User: The target is the TIGR03757 family integrating conjugative element protein from Rhodocyclales.

Target sequence, possibly a single domain: MNATMRRLVASVTCATALPSVQAQERVEIFQLSTQLLRGTGTATVYHVDGMERINATLSAGLPSDPVQAEAVARRRFEALTDTDRQAIGASARGLTAAMNYRLTKVPAIVFDGAAVVYGVENVDQARAIYRTWRAQGGR

Starting nanobody, numbered sequentially: QVQLQESGGGLVQPGGSLRLSCAASGSTTVIRTVGWYRQPPGKQREWVATIIEEFPAWYADSVKGRFAISRDNAKNTVYLQMNDLKPEDTAVYYCNAISSNGLSWGQGTQVTVSS

Here is the predicted structure of the unmutated complex.
């Protein structure tokens, strides 16, 4: 990744707003399924724990005997639906994007592929932080 | 926070094999989900394989049948066995883990398959 990914500390940091009028920022959200984010709007949302959620489903109510448990789990794995497999793929794509941004925490809100705001659950609040950071020359 | 370190990369001829390791250290004692990713020269990073606990692994189509992921919980380490390596497998390989609202990445290990 050639561009420097700037980390913006949560919620109390002023961020730069863009100096010119342009289309609304490209927003990518990286979160766990259990985290509650507000104001997501048309943002791309990545649930990076999709594979761990599948694990919980596969593991539910397994027999105590290890051999039987493995056989049941394998059968459940093989019976995953197309919807389940698509969720696995989406989680993998989200983790790939998170790696490209070198994100270290969730929730993370990435603006324009240029800056990340951590620990803010309201996208509009994060956007304000980003815009202030950009207005101050952001880098 | 979990710290990850990849190792096992190197120079290998086409058709050869390498075994990568992803070792975890830090305050977290168990890695539940580990993914392997790679960045080919001049390309974006791409997903390779994922293992969750002891369940069967998921693989990208380009590596199915050639790569195998496994884990050693006693060493808190995940392995990527790469067989029948091809020039297009040349990349920096990274592992990641998810823990406690955190994302952990290693520094990467270079795999070069001579053309």
């Amino acid at each position: 990744m050639n561009a420097t990914m700037r980390r913006l500390v949560a919620s109390v940091t002023c961020a730069t707003a863009l100096p010119s009028v342009q289309a609304q920022e490209r927003v990518e959200i990286f979160q766990l399924s259990t985290q509650l984010l507000r104001g997501t709007g048309t943002a791309t949302v990545y649930h990076v724990d999709g594979m761990e959620r599948i694990n919980a489903t596969l593991s539910a109510g397994l027999p105590s005997d290890p051999v039987q448990a493995e056989a049941v789990a394998r059968r459940r794995f093989e019976a995953l639906t197309d919807t389940d497999r698509q969720a696995i793929g989406a989680s993998a794509r989200g983790l790939t994007a998170a790696m490209n941004y070198r994100l270290t925490k969730v929730p993370a809100i990435v603006f324009d592929g240029a800056a990340v705001v951590y620990g803010v659950e309201n996208v509009d609040q994060a956007r304000a932080i980003y815009r202030t950071w950009r207005a101050q020359g952001g880098r | 926070q979990v710290q990850l370190q990849e190792s096992g990369g190197g120079l290998v001829q086409p058709g050869g094999s390498l075994r990568l390791s992803c070792a975890a250290s830090g305050s977290t004692t168990v890695i539940r989900t580990v993914g392997w990713y790679r960045q080919p020269p001049g390309k974006q990073r791409e997903w390779v394989a994922t293992i969750i606990e002891e369940f069967p692994a998921w693989y990208a189509d380009s590596v199915k049948g050639r790569f195998a992921i496994s884990r050693d919980n006693a060493k808190n380490t995940v392995y990527l066995q790469m067989n029948d390596l091809k020039p297009e497998d040349t990349a920096v390989y990274y592992c990641n883990a998810i823990s406690s609202n955190g994302l952990s990445w290693g520094q990467g290990t270079q795999v070069t398959v001579s053309s």

All structures and effects on binding here are computational predictions, not measurements.

Briefly: the nanobody replacements Arg32→Asn and Ile52→Asn, and binding?

Reply: They are predicted to impair it. Ile52, in CDR2, packs against target Met51 and Asn55, while Arg32, in CDR1, only grazes target Glu52. The mutant cannot be placed reliably on the target, so lost hydrophobic packing is only a possible cause. The starting design stays.

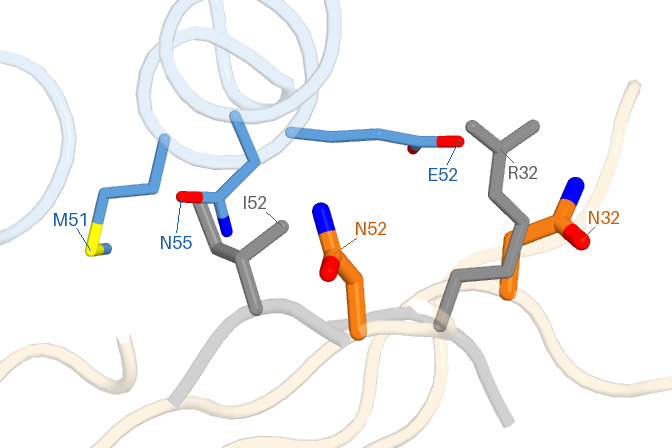
Ile52→Asn and Arg32→Asn near target Met51, Glu52 and Asn55, with old side chains gray, new ones orange and target residues blue. The close-ups each come from a single predicted structure, whose polar contacts are dashed; some don't hold up in repeat predictions, and the text doesn't count them.

User: With Ile52→Leu, Pro56→Ile and Trp58→Ile, would you expect a stronger or weaker binder?

Reply: Stronger, by prediction. Leu52 adds packing on target Leu58 and Phe77 and a backbone hydrogen bond to target Asn55. Ile56 reaches target Ala73 and Arg74 as well as Phe77, while Ile58 keeps only Phe77 of the tryptophan's partners. Together, these aliphatic side chains may fit the helical surface better. This becomes the best design so far.

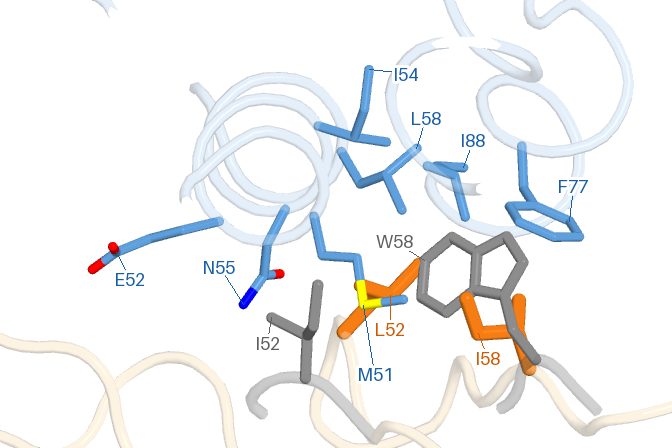
Ile52→Leu and Trp58→Ile near target Met51, Leu58 and Phe77.

User: Give a verdict on Thr33→Pro, Leu52→Phe and Ile58→Arg: tighter, looser or the same?

Reply: Looser, as modelled. Pro33 lacks the hydroxyl and loses threonine's hydrogen bond to target Asn55. Phe52 trades target Phe77 for Ile88, and Arg58 brings a charge against Phe77. The binder's Arg32 also loses its salt bridge to target Glu52. None is kept.

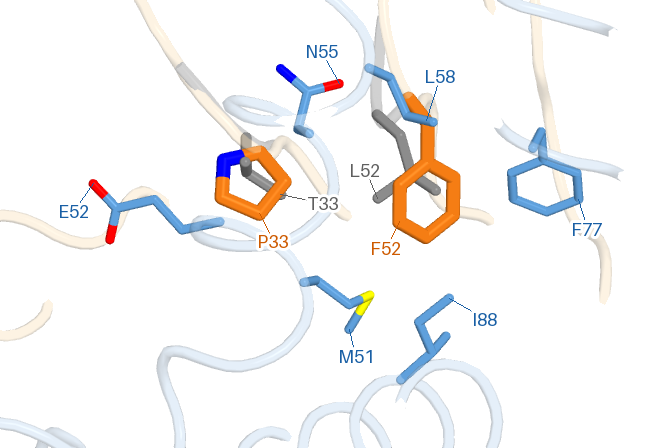
Leu52→Phe and Thr33→Pro near target Met51, Asn55 and Phe77.

User: Does the mutant with Phe55→Val and Leu103→Tyr weaken or strengthen the association?

Reply: It is predicted to weaken it greatly. The binder's Phe55 lies against target Ala69, Glu70 and Ala73; the smaller valine reaches only Glu70. In CDR3, Tyr103 gives up leucine's packing on target Leu103, Thr104 and Val106 and its backbone pairing with Thr104. Two separate patches suffer, and both replacements are dropped.

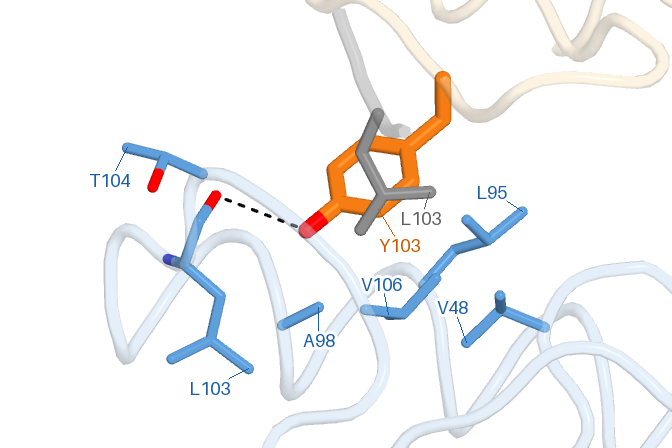
Leu103→Tyr near target Leu103, Thr104 and Val106.

User: Briefly: Glu53→Ser with Asn101→Gly?

Reply: Predicted binding improves. Ser53 exchanges glutamate's hydrogen bond to target Ser59 for packing on target Leu58. Gly101 pairs its backbone with target Val106, where the asparagine has no steady contact, perhaps because glycine lets CDR3 bend more freely. Either could be responsible, and both enter the best design so far.

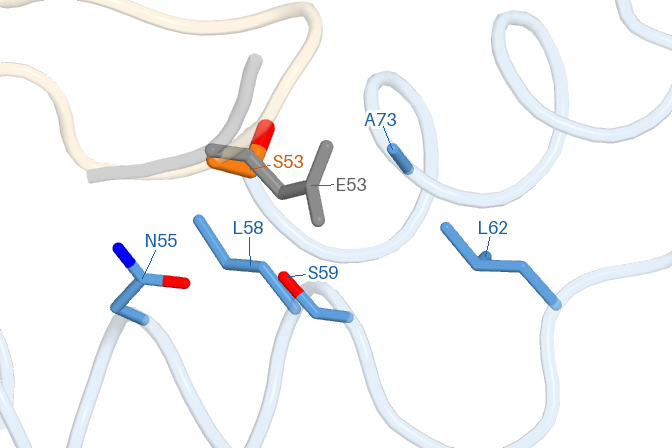
Glu53→Ser near target Leu58 and Ser59.

User: Would Phe55→Leu, Ile56→Phe and Leu103→Met make a stronger or weaker binder?

Reply: A much weaker one is predicted. Leu55, like valine, retains only target Glu70, suggesting that the aromatic ring matters. Phe56 swaps target Leu58 for Ala73, and Met103 swaps target Val106 for Ala98. The binder's Gly101 also loses its backbone bond. All are discarded.

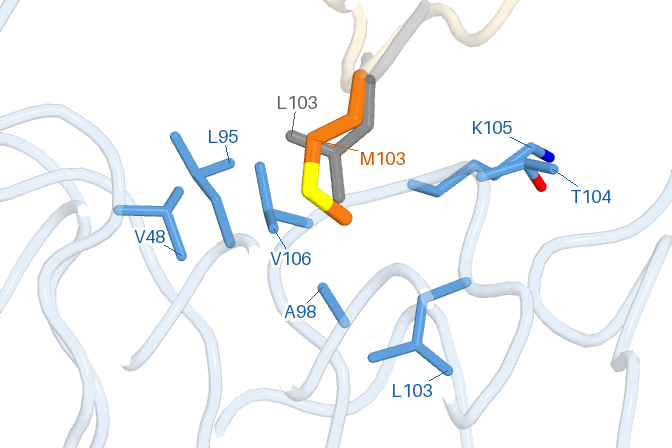
Leu103→Met near target Ala98, Leu103 and Val106.

User: Your verdict on Glu54→Phe and Ile98→Leu?

Reply: About the same computed binding. Neither residue at binder position 54 touches the target steadily. Leu98, in CDR3, keeps target Asp49 and exchanges Val48 and Leu95 for Leu32, plausibly an even hydrophobic trade. The best design so far is unchanged.

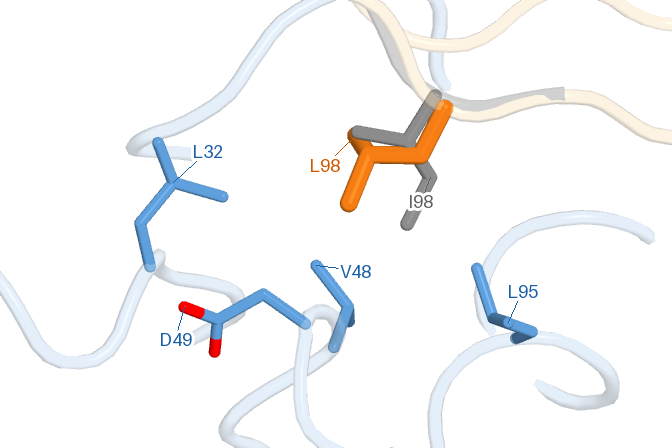
Ile98→Leu near target Leu32, Val48, Asp49 and Leu95.

User: Do Arg32→Glu, Thr33→Arg and Ile58→Leu weaken or strengthen the association?

Reply: They weaken it in the prediction. Glu32 replaces a salt bridge to target Glu52 with a likely repulsion, and Arg33 loses threonine's hydrogen bonds to target Glu52 and Asn55. Leu58 gains contact with target Ile88, apparently too little to compensate. The mutant is set aside.

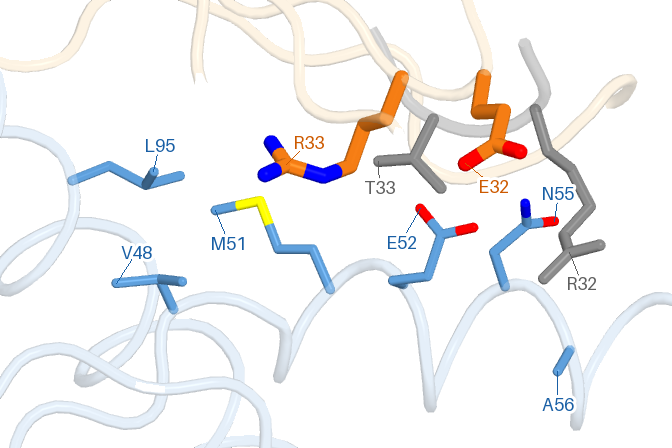
Thr33→Arg and Arg32→Glu near target Met51, Glu52 and Asn55.

User: Briefly: Thr33→Val and Ile56→Gly?

Reply: They severely impair predicted binding. Valine matches threonine's shape and still packs, but cannot make its hydrogen bonds to target Glu52 and Asn55. Glycine removes the side chain resting on target Leu58, Arg74 and Phe77. Both losses may contribute, and neither replacement stays.

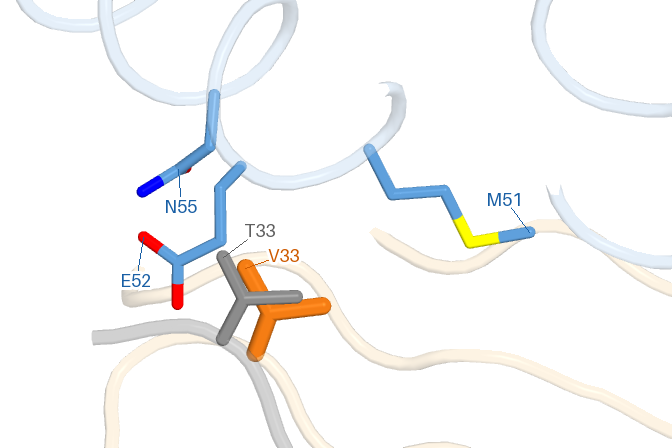
Thr33→Val near target Met51, Glu52 and Asn55.

User: Stronger or weaker with Thr50→Leu and Leu52→Thr?

Reply: Far weaker, as computed. Both original residues pack against target Met51, and Leu52 also touches target Phe77. The mutant has no dependable modelled arrangement, so crowding at position 50 or lost packing at 52 is conjecture. Both are dropped.

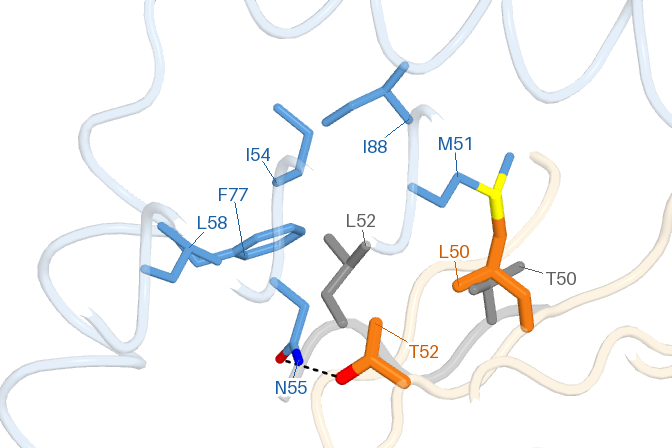
Leu52→Thr and Thr50→Leu near target Met51, Asn55 and Phe77.

User: Tighter, looser or the same with Ala57→Gly and Ile98→Leu?

Reply: Tighter, the prediction says. Binder position 57 makes no steady contact either way, and Leu98 again settles on target Leu32 and Asp49. The contacts don't explain the gain, and a few disappear elsewhere. Since Leu98 makes no net difference alongside Phe54, glycine's flexibility may help, but it is never tried alone. This is now the best design so far.

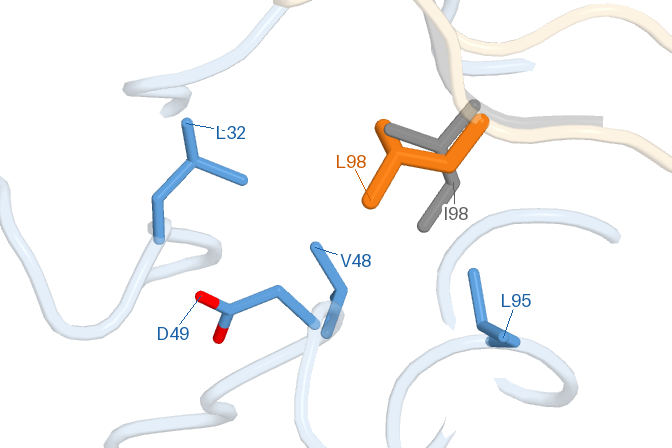
Ile98→Leu near target Leu32 and Asp49.

User: Do Val30→Gly and Ser100→Asn weaken or strengthen the association?

Reply: Neither, by prediction. These binder positions, in CDR1 and CDR3, lack steady target contacts before and after, which probably explains their tolerance. The replacements are not carried forward.

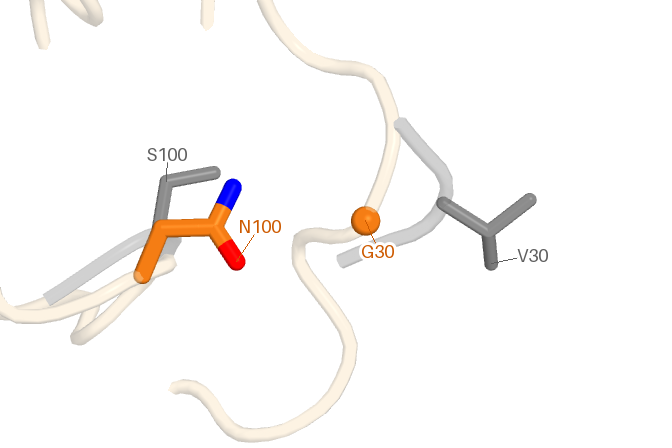
Val30→Gly and Ser100→Asn, with no target residue close enough to be drawn.

User: Briefly: Ile51→Val and Leu52→Val?

Reply: Predicted binding is impaired. Binder position 51 is marginal to the interface either way. Leu52 packs on target Met51, Leu58 and Phe77, whereas valine only brushes that area, probably being too short. The binder's Arg32 and Thr33 also lose hydrogen bonds to target Asn55. Neither is kept.

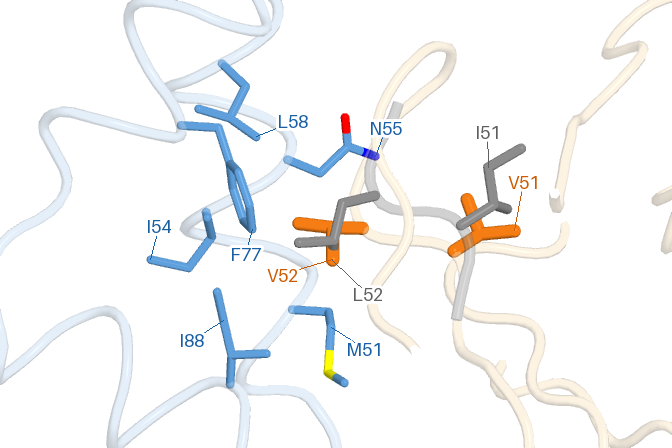
Leu52→Val and Ile51→Val near target Met51, Leu58 and Phe77.

User: Would Leu52→Tyr, Asn96→Asp and Gly102→Met give a stronger or weaker binder?

Reply: Weaker, as modelled. Tyr52 touches more target residues, but, like phenylalanine, loses Phe77 and the backbone bond to Asn55, so a ring may fit poorly here. Asp96 skims target Leu95 just as the asparagine does, and Met102 gains packing on target Lys105. The best design so far stands.

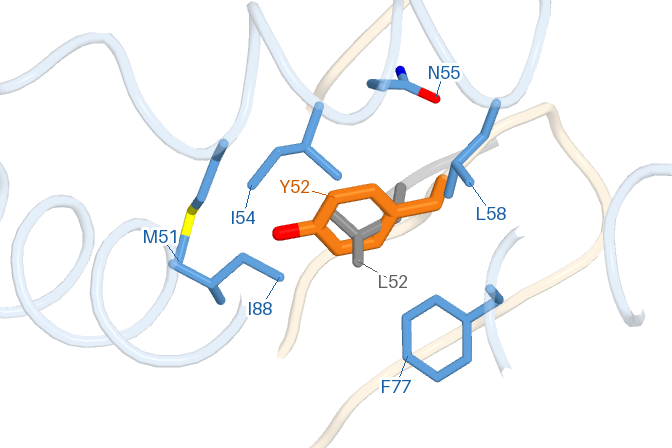
Leu52→Tyr near target Asn55, Phe77 and Ile88.

User: Your verdict on Arg32→Ser, Ile56→Ser and Gly101→Ile?

Reply: Much looser, in the prediction. Ser32 reduces the salt bridge with target Glu52 to a hydrogen bond. Ser56 keeps target Phe77 but loses Arg74, and the binder's Phe55 loses its backbone bond to that arginine. Position 101 has no steady contact in either design, though isoleucine could stiffen the loop. All are dropped.

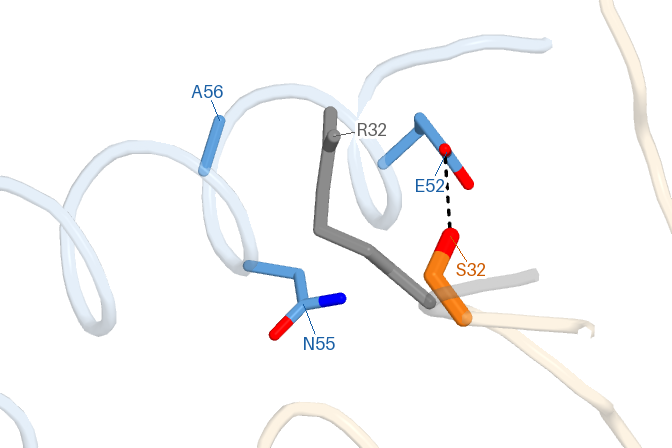
Arg32→Ser near target Glu52 and Asn55.

User: Which design is best overall, and what does this target want?

Reply: The best carries Ile52→Leu, Glu53→Ser, Pro56→Ile, Ala57→Gly, Trp58→Ile, Ile98→Leu and Asn101→Gly. It is predicted to bind far better than the start, with a confidently modelled interface.

Final sequence: QVQLQESGGGLVQPGGSLRLSCAASGSTTVIRTVGWYRQPPGKQREWVATILSEFIGIYADSVKGRFAISRDNAKNTVYLQMNDLKPEDTAVYYCNALSSGGLSWGQGTQVTVSS

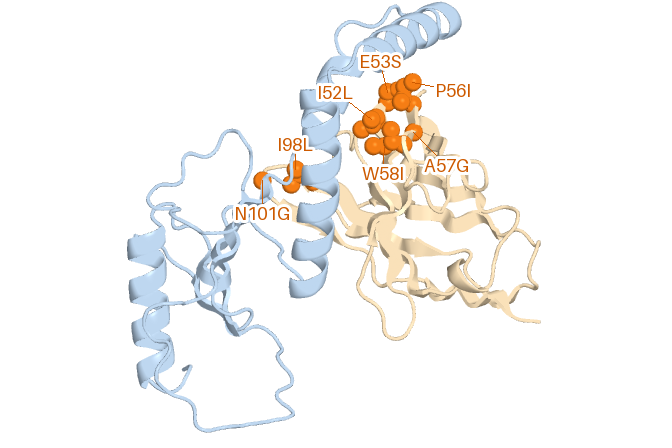
The whole final complex, with the target pale blue, the binder pale orange and side chains that differ from the start as orange spheres.

The predictions favor aliphatic CDR2 side chains around target Met51, Leu58 and Phe77: leucine at binder position 52 and isoleucines at 56 and 58. Beside them, they favor Phe55 against target Ala69 and Glu70. Target Glu52 and Asn55 suit the binder's positive Arg32 and hydroxyl-bearing Thr33.

In CDR3, the favored Leu103 packs against the target's Leu103 and pairs backbones with its Thr104. Framework Tyr37, Arg45, Tyr94 and Trp105 surround target Met99, though none is varied. Small residues at binder positions 53, 57 and 101 accompany predicted gains.

Because replacements come in groups, individual blame is uncertain. Still, the predictions favor avoiding aromatic, shorter or polar residues at binder position 52, tiny ones at 56, bulkier ones at 103, and loss of the ring at 55, the positive charge at 32 or the hydroxyl at 33.